The starting design was a 117-residue nanobody modelled against a ketosteroid isomerase-related protein from Alphaproteobacteria. Its CDR1 and CDR2 loops rested on the target's helices, while CDR3 ran alongside a neighbouring strand.

Target: MHEQNIIEKFLAALKAGDVDAACAFVAADAVFIGVRAEAKPSVPPYGARRGHEGFRAFLAALGNTFSNQSLTVEHLGAGEGVAFASGQLDHTVASTGKRFFSEWVLRCRVRDGKIAHYQFCEDSARLEEALSAHMEAA

Starting nanobody: EVQLVESGGGLVQPGRSLTLSCAASGSISSSDWMGWYRQAPGKQRELVAAIISTYIEYADSVKGRFTISRDNAKNSIYLQMNSLRPEDTALYYCARVRIGLDSKLYWGQGTQVTVSS

Numbering is sequential along each chain, with no antibody scheme. Binder residues L101, S103 and L105 paired their backbones with target L71, Q69 and S67, much as strands do in a beta sheet. All structures and binding changes here were computed predictions, not lab measurements. Each step made a substitution in the template, meaning the best design so far.

## Step 1: I52->L

In CDR2, I52 lay against target R56 and L59. The I52->L change seemed to hurt predicted binding. Leucine kept only the L59 contact, and although binder W33 gained contacts, binder Y37 lost its hydrogen bond to target N64. Isoleucine's branching probably fitted this helix better.

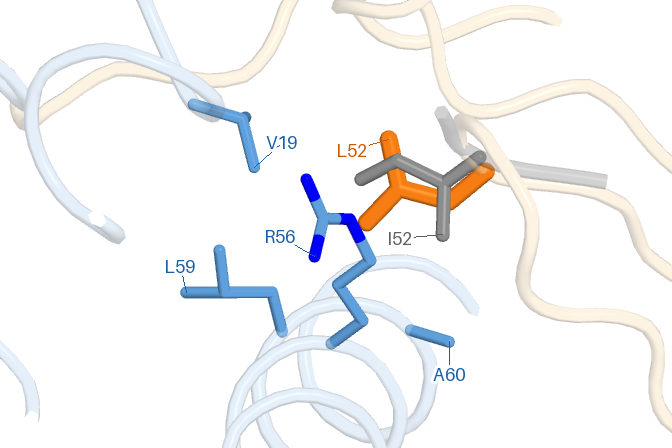
I52->L near target R56 and L59, with the old side chain gray, the new one orange and target residues blue. Dashes in these pictures mark polar contacts in a single prediction; the text follows the consensus of the predictions, so the two can differ.

## Step 2: K104->N

K104, in CDR3, only grazed target S67 and N68. The binder with K104->N was predicted to bind far less avidly than the template. Asparagine gained a hydrogen bond to target N68, but binder S103 lost a hydrogen bond to target Q69, and binder I52 shifted off target R56. Those losses may have outweighed the gain.

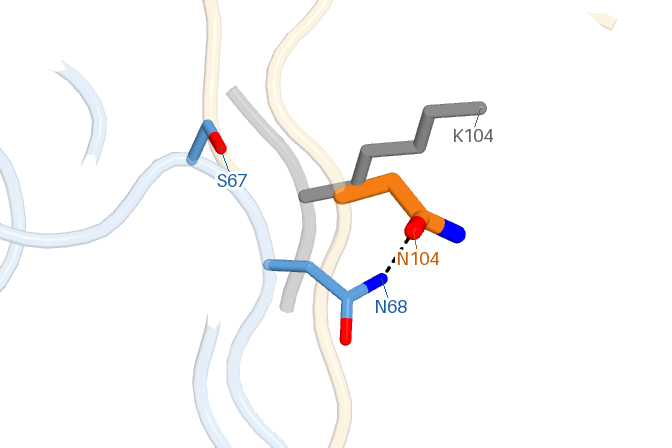
K104->N beside target S67 and N68.

## Step 3: Y55->H

Y55, in CDR2, spread across target E53, R56, A57 and A60. Predicted affinity after Y55->H was reduced. Histidine reached only R56 and A57, and the bond from binder Y37 to target N64 disappeared. The smaller ring likely covered too little of the helix.

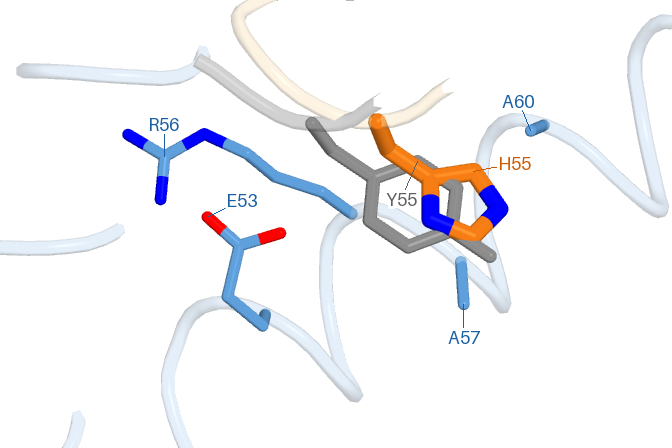
Y55->H with target E53, R56, A57 and A60.

## Step 4: S53->G

CDR2's S53 rested against target R56 and hydrogen-bonded to it. Carrying S53->G, the modelled complex appeared much less stable than the template. Glycine hardly reached the arginine, so the lost bond, perhaps together with a floppier loop, was the likely cost.

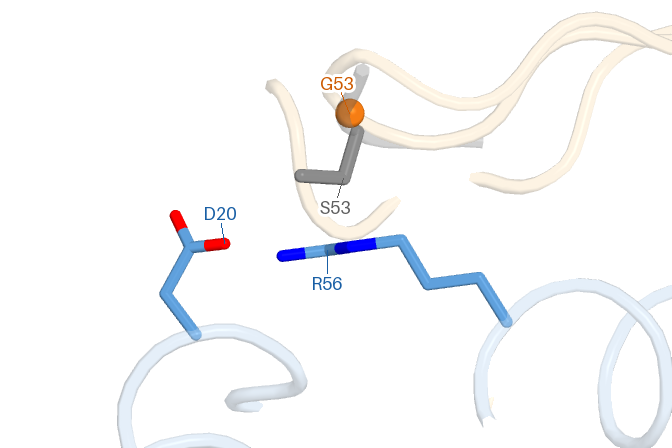
S53->G near target D20 and R56.

## Step 5: Y55->Q

Glutamine replaced the binder tyrosine that covered target E53, R56, A57 and A60. In the presence of Y55->Q, predicted binding appeared greatly diminished. The nanobody could not be placed reliably. A flexible polar chain was presumably a poor stand-in for a broad, flat ring.

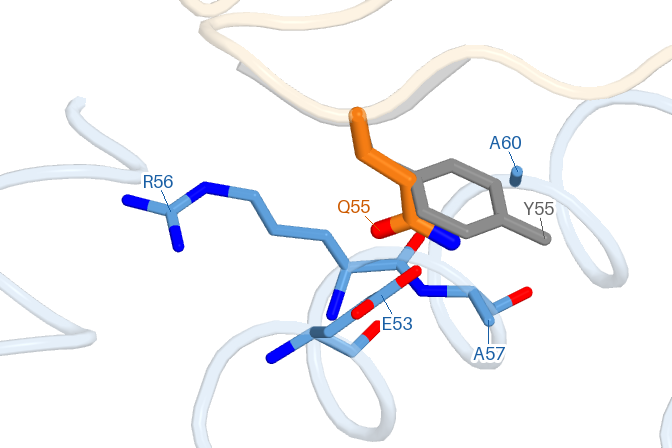
Y55->Q, laid onto the template's pose, with target E53, R56, A57 and A60.

## Step 6: L105->K

L105, in CDR3, leaned on target S67 and paired with its backbone. The L105->K change seemed to help predicted binding greatly, and this design became the template.

Lysine kept both interactions and added hydrogen bonds to the backbone of target G63 and N64. These lie at the end of a helix, where exposed carbonyl oxygens tend to welcome a positive charge, which plausibly explained the gain. Elsewhere, binder W33 bonded to the backbone of target A60 and settled against G63 and N64. Binder L101 lost contact with target L14, and binder D102 lost its salt bridge to target K15.

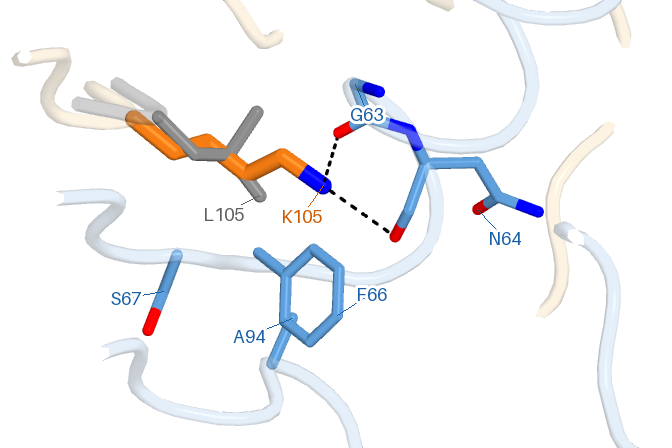
L105->K with target G63, N64 and S67.

## Step 7: L101->H

CDR3's L101 nestled against target K15 and L71, pairing with the latter's backbone. The binder with L101->H was expected to bind much less avidly than the template. No dependable binding arrangement emerged. A rigid, polar ring may have suited this largely greasy spot poorly.

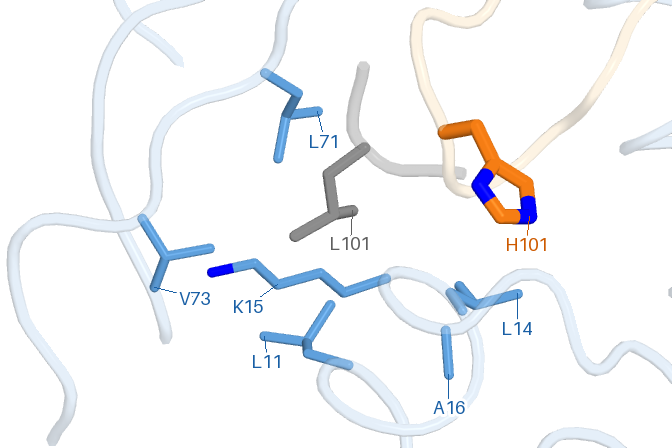
L101->H, laid onto the template's pose, near target L14, K15 and L71.

## Step 8: E57->R

E57, in CDR2, made only glancing contact with target A60. Predicted affinity after E57->R was sharply reduced. The binder's placement became uncertain, which so slight an original contact did not explain. The charge reversal may have mattered.

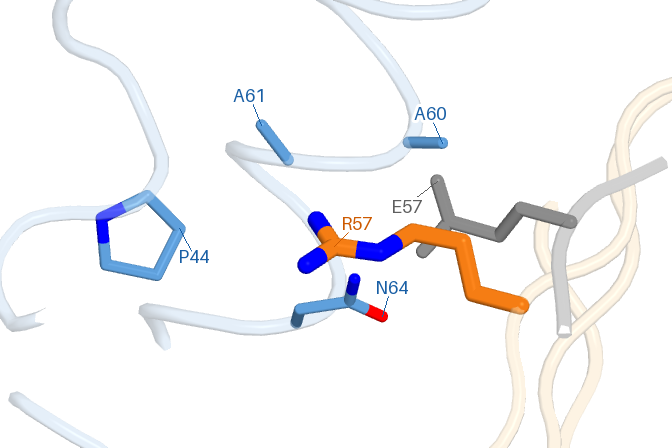
E57->R near target A60, A61 and N64.

## Step 9: L101->S

Serine replaced the binder leucine lying against target K15 and L71. Carrying L101->S, the modelled complex appeared less stable than the template. Serine merely brushed target K15 and Q69, the backbone pairing with L71 vanished, and binder S103 lost a hydrogen bond to target Q69. Leucine's nonpolar bulk probably helped hold the loop against the strand.

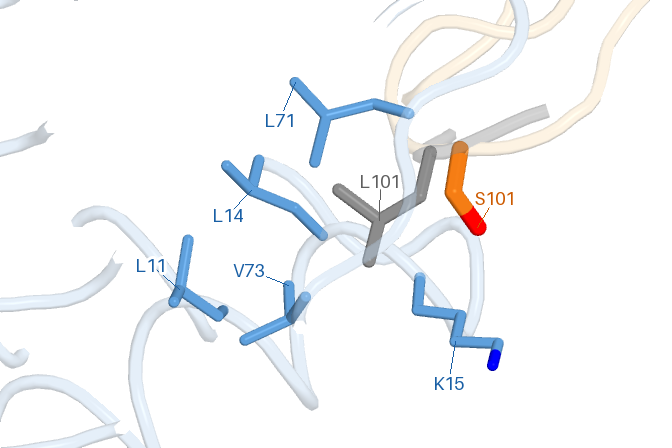
L101->S with target L14, K15 and L71.

## Step 10: S31->T

In CDR1, S31 touched target V19 and hydrogen-bonded to its backbone. In the presence of S31->T, predicted binding appeared diminished. Threonine still touched V19 but bonded to the backbone of target G17 instead. Its extra methyl may have steered the hydroxyl into a poorer position.

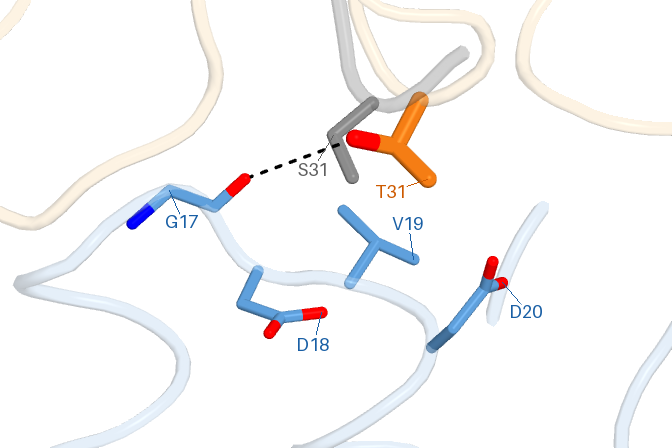
S31->T beside target G17 and V19.

## Step 11: I99->E

CDR3's I99 sat on target V19 and L59. The I99->E change seemed to hurt predicted binding badly. The prediction gave no trustworthy placement, probably because burying a charge against these hydrophobic residues would be costly.

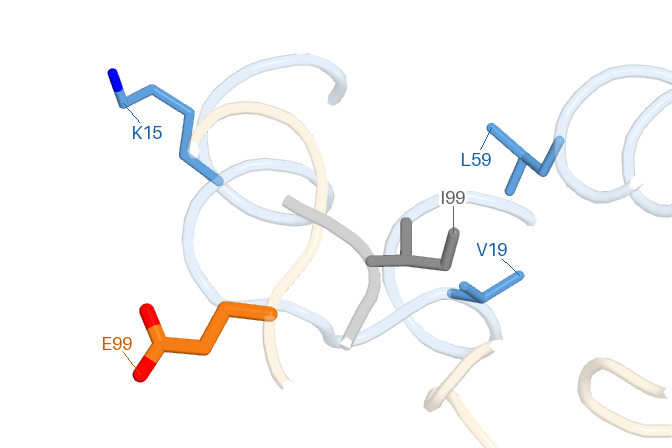
I99->E near target K15, V19 and L59.

## Step 12: W33->Y

W33, in CDR1, covered target A60, G63 and N64 and hydrogen-bonded to the A60 backbone. The binder with W33->Y was predicted to bind more avidly than the template, so Y33 was carried forward alongside K105. Tyrosine covered the same residues without that bond. The contacts alone did not explain the gain, though the smaller ring may have fitted more comfortably.

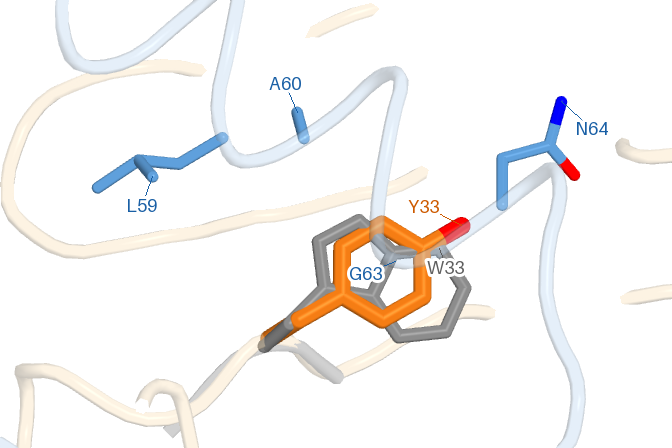
W33->Y with target A60, G63 and N64.

## Step 13: K105->R

Binder K105 bonded to the backbone of target G63, N64 and S67. Predicted affinity after K105->R was reduced. Arginine kept those bonds and also pressed against N64, so the contacts offered no clear reason. Lysine's compact charged tip perhaps matched the helix end better.

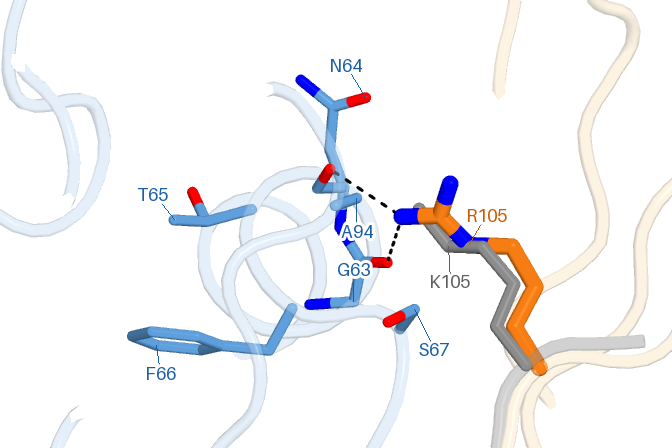
K105->R with target G63, N64 and S67.

## Step 14: V97->I

V97, in CDR3, rested on target G63. Carrying V97->I, the modelled complex appeared far less stable than the template. Isoleucine kept that contact, and binder L101 regained its contact with target L14. Neither accounted for the drop, although the extra carbon might have crowded a tight space.

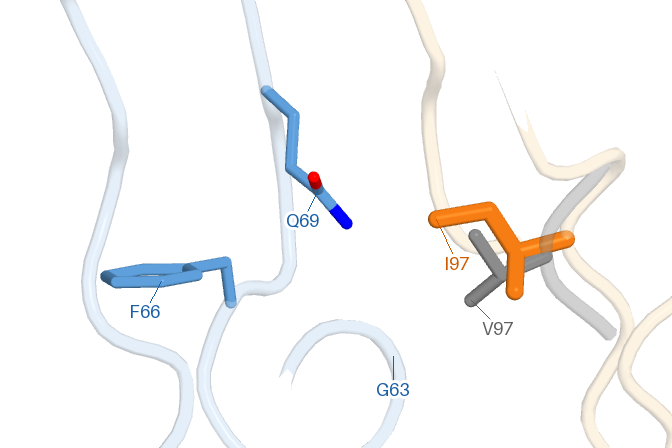
V97->I near target G63, F66 and Q69.

## Step 15: K105->T

Threonine replaced the binder lysine that linked target G63 and N64 on the helix with S67 on the strand. In the presence of K105->T, predicted binding appeared strongly diminished. The nanobody sat differently, and threonine retained only the bond to G63. A short, neutral side chain probably could not serve both helix and strand.

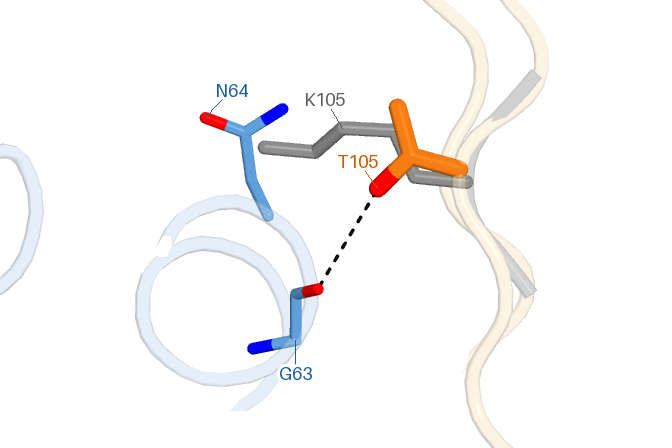
K105->T near target G63 and N64, with the template laid onto the variant's pose.

## Step 16: S103->M

CDR3's S103 held target Q69 through backbone pairing and a further hydrogen bond. The S103->M change seemed to do essentially nothing to predicted binding, and the template kept serine. Methionine preserved the pairing and traded the other bond for packing against Q69, apparently an even exchange.

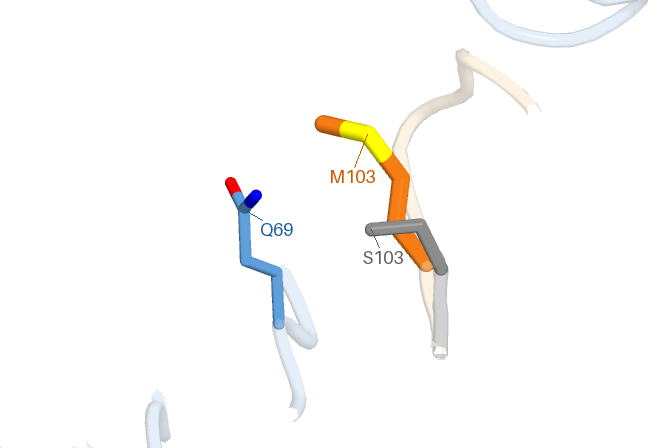
S103->M beside target Q69.

## Step 17: Y55->R

Binder Y55 still lay across target E53, R56, A57 and A60. The binder with Y55->R was expected to bind far less avidly than the template. Its position on the target was left unresolved. Losing the ring and bringing a positive charge near target R56 may both have contributed.

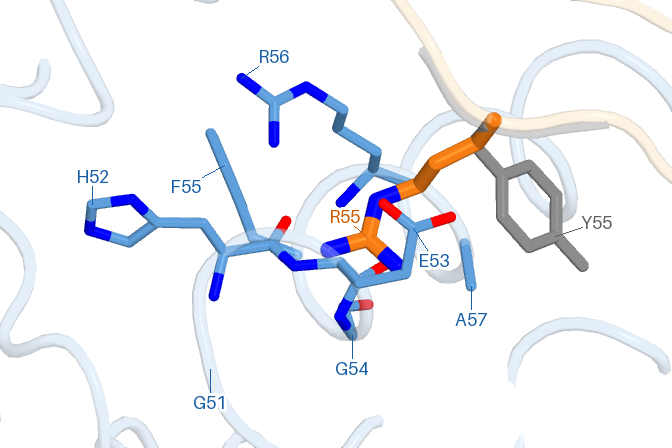
Y55->R, laid onto the template's pose, near target E53, R56 and A57.

## The final design

The best design carried W33->Y/L105->K and was predicted to bind far better than the start, with a confidently modelled interface.

Final nanobody: EVQLVESGGGLVQPGRSLTLSCAASGSISSSDYMGWYRQAPGKQRELVAAIISTYIEYADSVKGRFTISRDNAKNSIYLQMNSLRPEDTALYYCARVRIGLDSKKYWGQGTQVTVSS

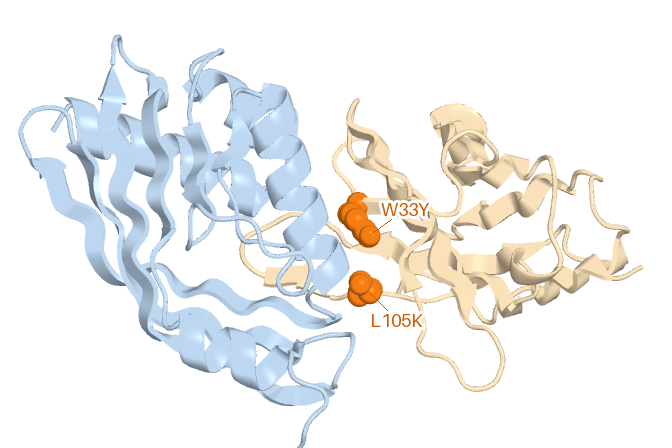
The final complex, with the target pale blue, the binder pale orange and the W33->Y/L105->K side chains as orange spheres.

## What this target wants

The predictions favored a binder that paired CDR3 with the target strand from S67 to L71 while covering the adjacent helix. The largest gain came from lysine at binder position 105, which reached the backbone of target G63 and N64 and outperformed leucine, arginine and threonine. Along that helix, tyrosine was the preferred residue of those tried at binder positions 33 and 55.

The models also favored hydrophobic residues at binder I99 and L101, and small hydrogen-bonding serines at binder positions 31 and 53, facing target V19 and R56. Binder position 103 accepted serine or methionine with its backbone pairing intact.

The predictions argued against polar or charged replacements at binder positions 99 and 101, and against even modest changes of shape at binder S31, I52 and V97. Binder E57 and K104 were also best kept: they scarcely met the target, yet the substitution tried at each sharply weakened predicted binding.